The starting design was a minibinder of 80 residues, a sheet and a long helix, that lay against a DUF600 family protein from Actinomycetes mainly by way of the helix. All structures and binding effects described here, however plausible, were computed rather than measured.

Target sequence: MTVPDIEVDYDSAESILEVIGRCLRVDRKLNQRKPWDGFVVVSGYEPGHSAHQAWRFVGEETQITTVSSLNPAFNKALIVRLRELTADPERGDWQTWIARYDLASDSFDHTFLWPGEDNGYNVLAYDTPMSAIEKLNPADQAE

Starting binder sequence: GRRLLVERDRFEIYLERLSPEVYEFTIDILDDGRVVIEFPFYVDADLADEKKEDLREYAEERARKLRRQWEYLREKRRRR

Modelled complex:
Amino acid sequence: MTVPDIEVDYDSAESILEVIGRCLRVDRKLNQRKPWDGFVVVSGYEPGHSAHQAWRFVGEETQITTVSSLNPAFNKALIVRLRELTADPERGDWQTWIARYDLASDSFDHTFLWPGEDNGYNVLAYDTPMSAIEKLNPADQAE
Amino acid sequence: GRRLLVERDRFEIYLERLSPEVYEFTIDILDDGRVVIEFPFYVDADLADEKKEDLREYAEERARKLRRQWEYLREKRRRR
Repeated sequence: MTVPDIEVDYDSAESILEVIGRCLRVDRKLNQRKPWDGFVVVSGYEPGHSAHQAWRFVGEETQITTVSSLNPAFNKALIVRLRELTADPERGDWQTWIARYDLASDSFDHTFLWPGEDNGYNVLAYDTPMSAIEKLNPADQAE
Repeated sequence: GRRLLVERDRFEIYLERLSPEVYEFTIDILDDGRVVIEFPFYVDADLADEKKEDLREYAEERARKLRRQWEYLREKRRRR
């Protein structure tokens, strides 16, 4: 898997997110067991510290999975630019990023949360309630 | 810089000294619920013992939380 097949406009958050999405969809570790209906990667950031966790959806089930640590989606230069381009003038840099993919629609939904607005997501401490993760599954969203 | 890549079952362990305080390690959980943590102790001999212990404690705390997440999801599957 490579990023170089697509030119990245490092001044466009949309371009960066498109490249990230392409890299995540083909991640070897996410695809080691098939089928899945979608997945979510939740990432947390603070000075000097970052972490991410991943889950996959199979019907109504949520299953722990992982993404390859060497996936180009996590390239440091890409992430630094994304945060710069999506920072809020008043709130600064977001701390939590939720990247959700739905196979049926072949679409990503990206949500950024700032400190104080993280709605219980705490990936840096591995302390996010699983009910919050399960609600990200389109099959469970009516519940 | 210094770089260690060790691939185990569900771990990829990667240490790159990007700055004095930036280190990477992996935490994974096996199908039977055991958690595996890999620390690259041999890659950076100049890291103080106290810092190594802090990193181990950090990883162990997260391993326990990962195990609890796994147990929750397993129990929910069993109820179906």

Along the binder's helix, Tyr58 met target His49, Arg62 and Lys65 hydrogen-bonded to the backbone of the target's Leu124–Tyr126 loop, and Gln69 bonded to target Gln53. Binder Leu66, Trp70, Tyr72 and Leu73 covered the hydrophobic patch at target Ile64 and Met130. Each variant carried replacements in the binder and was compared with the parent sequence, the best design up to that point.

With Glu12Arg, Asp32Gly and Glu50Phe, recognition of the target was predicted to continue essentially unaltered. Binder Glu12 gave up its salt bridge to target Lys29 and hydrogen bond to target Ser69, and the other two positions made no stable contact. The binder shifted, and new contacts, including a salt bridge from its Asp44 to target Lys76, may have compensated.

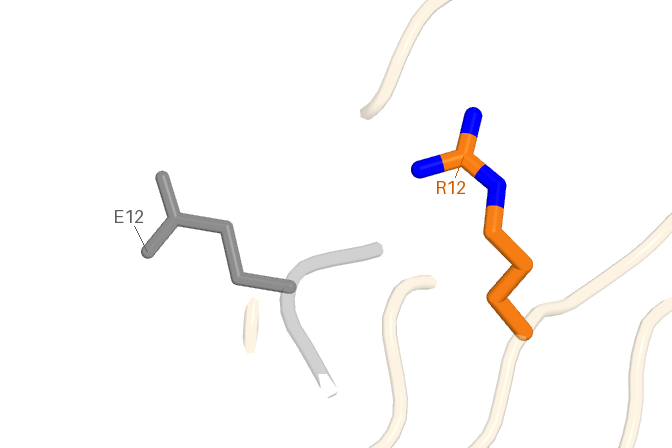
Glu12Arg, with the old binder laid onto the new pose, the old side chain gray and the new orange; target residues, blue elsewhere, are too distant to appear. Throughout, dashed lines are the polar contacts of just the one model drawn; the text follows the consensus of the predictions, so the two can differ.

The Glu12His, Tyr14Phe and Leu73Val variant seemed, in the model, to bind far less strongly than the parent sequence. It had no reliable placement. Since Glu12 had already proved replaceable and Tyr14 made no lasting contact, suspicion fell on shortening Leu73, which had touched target Thr62, Ile64 and Met130.

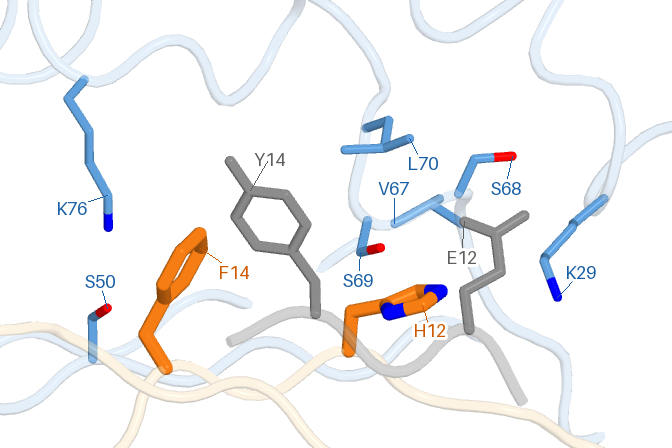
Glu12His and Tyr14Phe laid onto the earlier pose, near target Lys29, Ser69 and Leu70.

Arg62Glu with Leu73Gln was predicted to disfavor complex formation. No dependable pose emerged. Glutamate cannot donate arginine's hydrogen bond to the target Leu124 backbone, and glutamine brings a polar amide to a hydrophobic patch, so either could have been responsible.

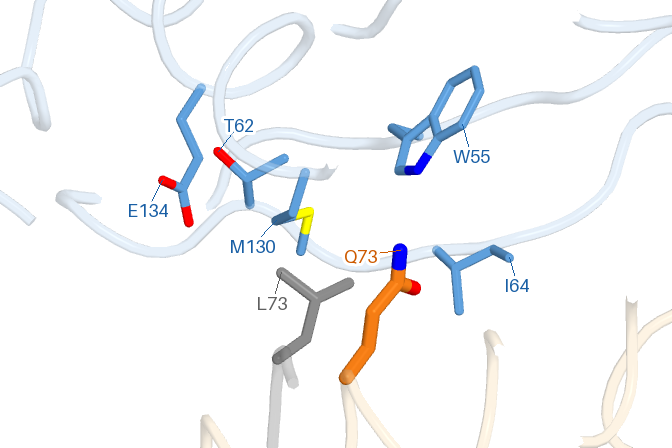
Leu73Gln beside target Thr62, Ile64 and Met130.

For Ile29Leu with Tyr72Ala, the computed verdict was much worse. The binder's position became uncertain. Its Ile29 had only grazed target Ile64, whereas Tyr72 had covered target Met130 and bonded to target Glu134, making removal of the ring the likelier cause.

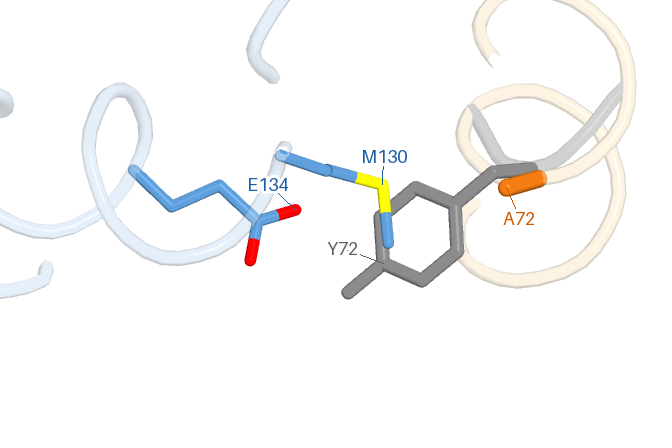
Tyr72Ala beside target Met130 and Glu134.

The modelled interaction suffered with Leu5Ile and Arg62Ala. This variant also lacked a convincing pose. Binder Leu5 had scarcely reached target Leu70, so the result pointed more toward Arg62, whose hold on the target loop a methyl group could not reproduce.

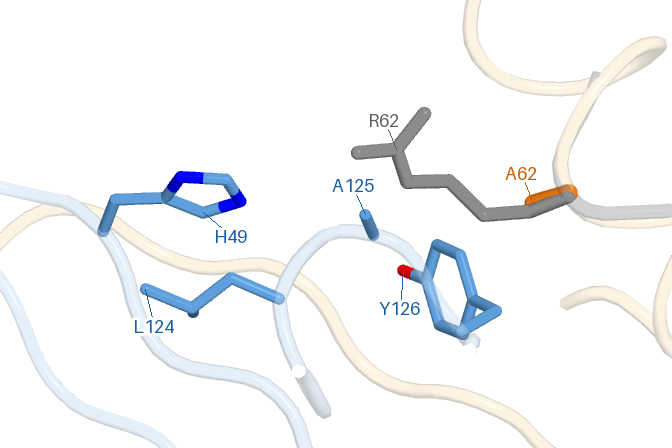
Arg62Ala beside target Leu124, Ala125 and Tyr126.

The predicted effect of Phe11Leu, Glu12Phe and Lys65Gln on binding was neutral. Neither Leu11 nor Phe12 engaged the target. Binder Gln65 kept lysine's packing on target Tyr126 and traded the Ala125 backbone bond for bonds to target Gln53 and Thr128. In the shifted pose, binder Tyr58 moved from target His49 to Tyr126, and gains apparently balanced losses.

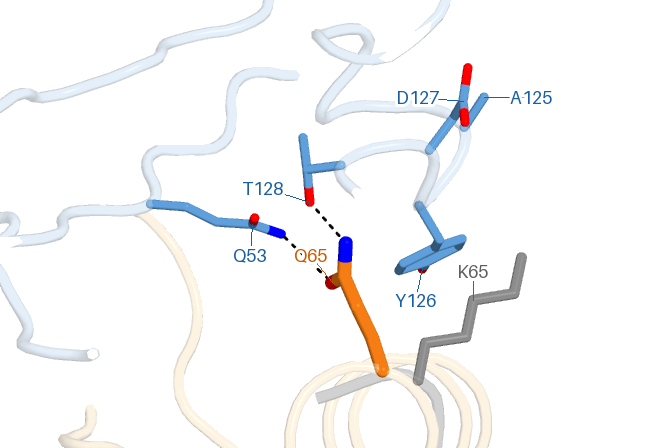
Lys65Gln among target Gln53, Ala125, Tyr126 and Thr128.

With Tyr58Trp alone, recognition was expected to deteriorate. Tyrosine had both stacked against and hydrogen-bonded to target His49, while the variant could not be placed with confidence. The bulkier indole, lacking a hydroxyl, presumably fitted this site poorly.

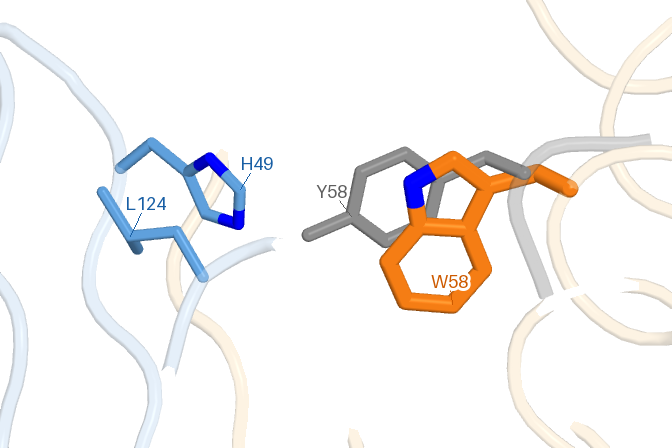
Tyr58Trp near target His49 and Leu124.

The Gln69His and Tyr72Phe variant appeared, by prediction, to bind far more weakly. No trustworthy pose was found. Binder Gln69 had bonded to target Gln53 and the Tyr126 backbone, which a rigid imidazole might not reach, and phenylalanine lacked the hydroxyl that had met target Glu134.

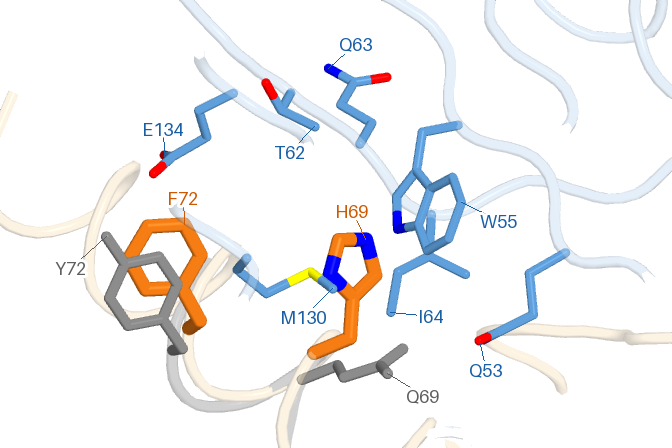
Gln69His and Tyr72Phe laid onto the earlier pose, near target Gln53, Met130 and Glu134.

Glu61Gln with Lys65Val was computed to favor complex formation. Binder position 61, previously without a stable contact, now rested on target Tyr126, as did Val65, although lysine's backbone bond was gone. The pose shifted, with binder Arg62 bonding to the target Val123 backbone and binder Gln69 to target Trp55. Uncharged side chains may have suited the Tyr126 ring better. Both replacements entered the parent sequence.

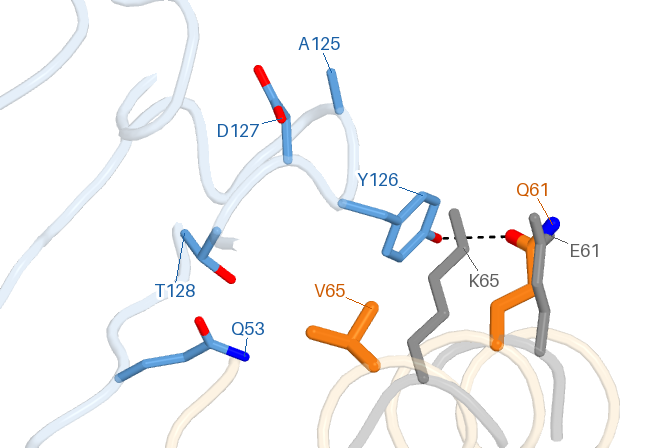
Lys65Val and Glu61Gln around target Tyr126.

For Tyr42Ala, the prediction was no real difference. Neither side chain touched the target consistently in this pose, so the ring appeared dispensable, and the parent sequence was kept.

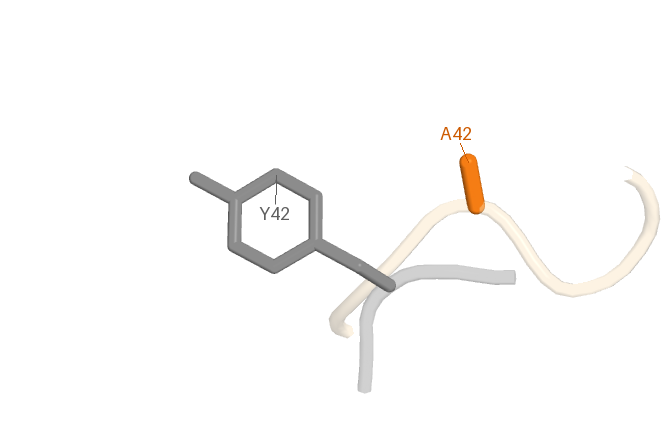
Tyr42Ala, with no target residue near enough to be drawn.

The predicted interaction weakened with Ile29Met, Leu66Met and Leu73Ile. All three positions kept their contacts around target Ile64, which therefore did not explain the result. The binder shifted, however, and its Tyr58 and Arg62 lost hydrogen bonds to target His49 and Val123, suggesting that hydrophobic shape affected seating further along the helix.

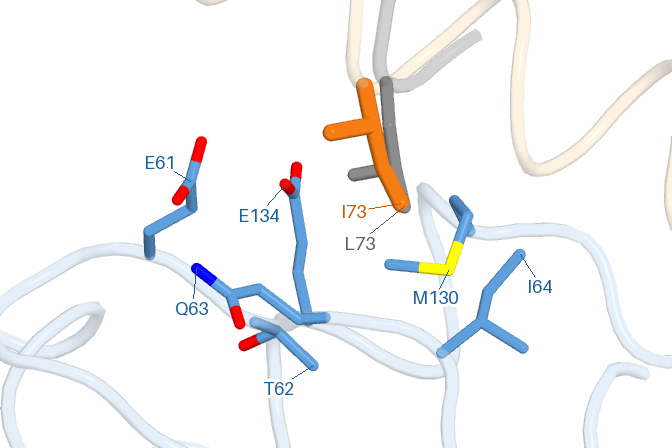
Leu73Ile beside target Ile64 and Met130.

The computed effect of Arg62Lys was a large improvement. Arginine had bonded to the target Val123 backbone and lain against Val123 and Tyr126. In a different pose, lysine bonded to the backbones of target Val123 and Ala125 and to target Thr128. Its compact ammonium group probably fitted among the loop's oxygens better than a broad guanidinium, while keeping the donor capacity that glutamate and alanine lacked. This variant became the parent sequence.

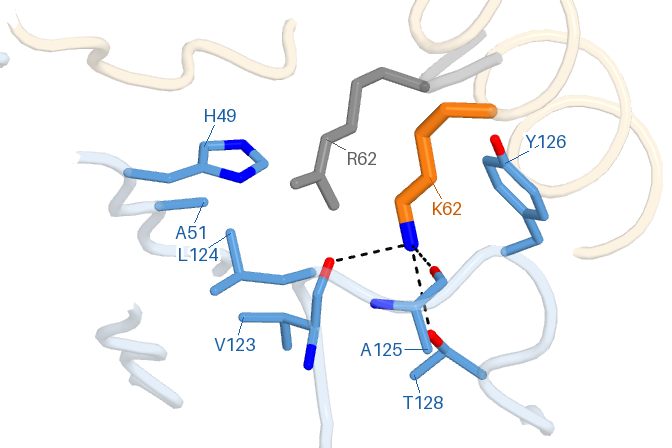
Arg62Lys beside target Val123, Ala125 and Thr128.

With Glu38Asn, Val65His and Tyr72Val, recognition was predicted to decline. Binder position 38 exchanged a salt bridge to target Lys29 for a backbone bond to target Thr66, and Val72 lost tyrosine's contacts with target Met130 and Glu134. Binder His65 added a bond to the target Thr128 backbone, but binder Lys62 and Gln69 lost bonds to target Thr128 and Gln53. The losses seemingly outweighed the gains.

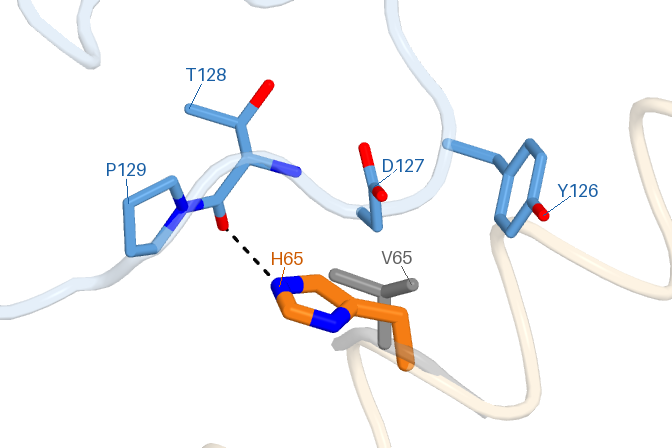
Val65His beside target Tyr126, Asp127 and Thr128.

The Ile37Val, Tyr42Arg and Arg77Ser variant seemed, as modelled, to bind more strongly. Binder Val37 still touched target Ile64. Binder Arg42 retained the backbone pairing with target Ser50 that tyrosine had made in the new pose, and added a bond to the target Ser69 backbone. Binder Ser77 bonded to target Glu61, which arginine had only brushed. The contributions could not be separated, and all three replacements were carried forward.

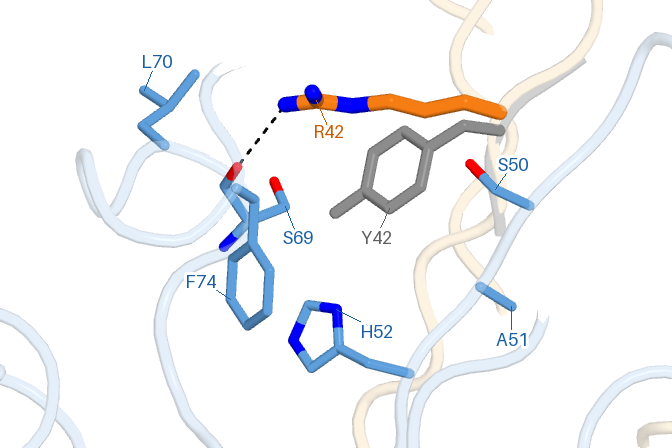
Tyr42Arg near target Ser50 and Ser69.

Gln69Phe was predicted to disfavor complex formation strongly. Phenylalanine preserved packing on target Met130 but lost the bonds to target Gln53 and the Thr128 backbone. This lone replacement implied that hydrophobic contact could not substitute for the amide.

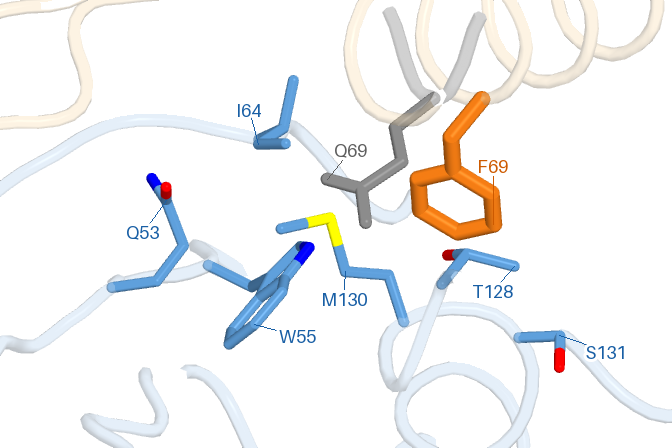
Gln69Phe among target Gln53, Thr128 and Met130.

For Phe39Leu with Tyr58Thr, the computed verdict was far worse. Binder Phe39 had covered target Ala51 and Gln53, whereas leucine merely skimmed target Thr66. Binder Thr58 still touched target Tyr126 but lost tyrosine's packing and backbone bond at target Leu124. The pose shifted, probably because the smaller side chains left these surfaces unfilled.

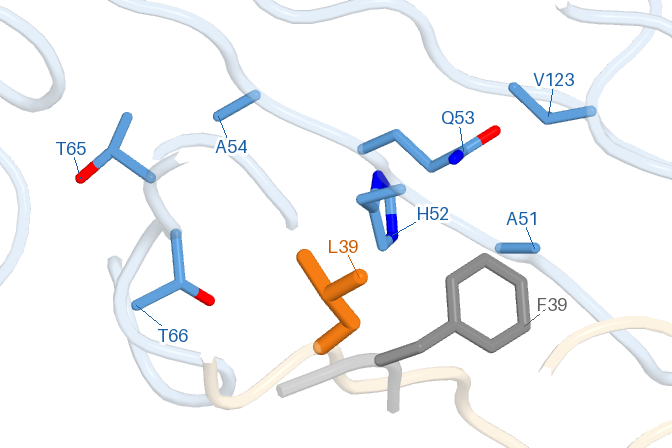
Phe39Leu near target Ala51, Gln53 and Thr66.

The modelled interaction suffered greatly with Leu66Phe and Gln69Glu. Binder Phe66 added packing on target Gln53 and Ile64, but Glu69 lost glutamine's hydrogen bonds, and binder Tyr72 parted from target Glu134. A carboxylate cannot donate to a backbone carbonyl, although crowding by the new ring may also have contributed.

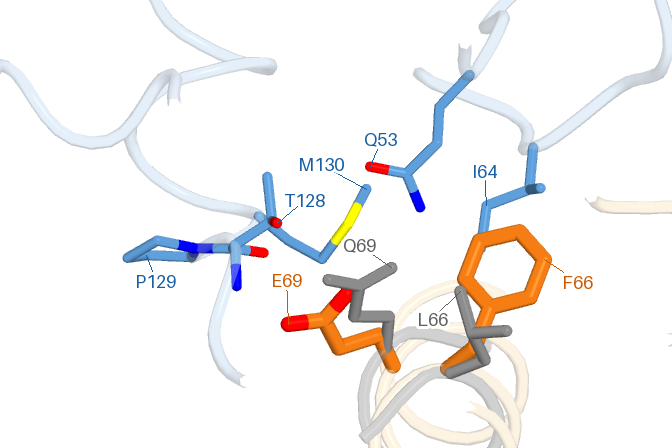
Gln69Glu and Leu66Phe near target Gln53, Ile64 and Thr128.

The best design overall combined Ile37Val, Tyr42Arg, Glu61Gln, Arg62Lys, Lys65Val and Arg77Ser. It had a confidently modelled interface and was predicted to bind far better than the starting design.

Best binder sequence: GRRLLVERDRFEIYLERLSPEVYEFTIDILDDGRVVVEFPFRVDADLADEKKEDLREYAEQKARVLRRQWEYLREKSRRR

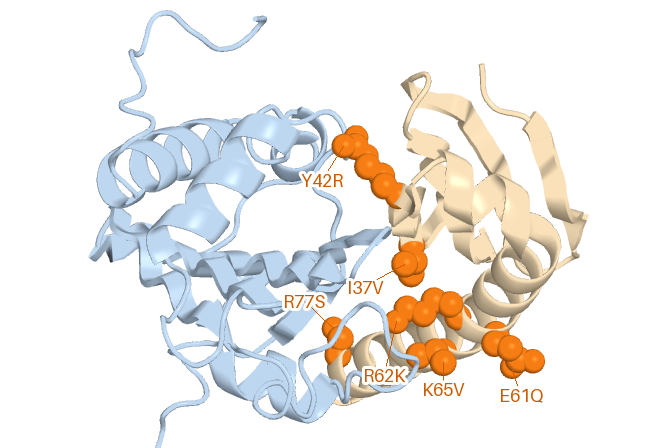
The final complex, with the target pale blue, the binder pale orange and the side chains that differ from the start as orange spheres.

The predictions favored a binder that held the target's Val123–Thr128 loop with lysine at binder position 62, the hydrogen-bonding amide of Gln69, and Tyr58, Gln61 and Val65 around target Tyr126. They also favored binder Tyr72 and Leu73 over target Met130 and Glu134, with Leu73 reaching target Ile64. A binder strand paired with target Gly48 and Ser50 completed the interface, carrying an aromatic Phe39, while Arg42 and Ser77 supplied peripheral hydrogen bonds. The clearest replacements to avoid were phenylalanine at binder position 69 and tryptophan at 58. On the less direct evidence of combined replacements, the predictions also discouraged an acidic or very short residue at 62, histidine or glutamate at 69, smaller side chains at 39, 58 and 72, and branched or polar substitutes for Leu73.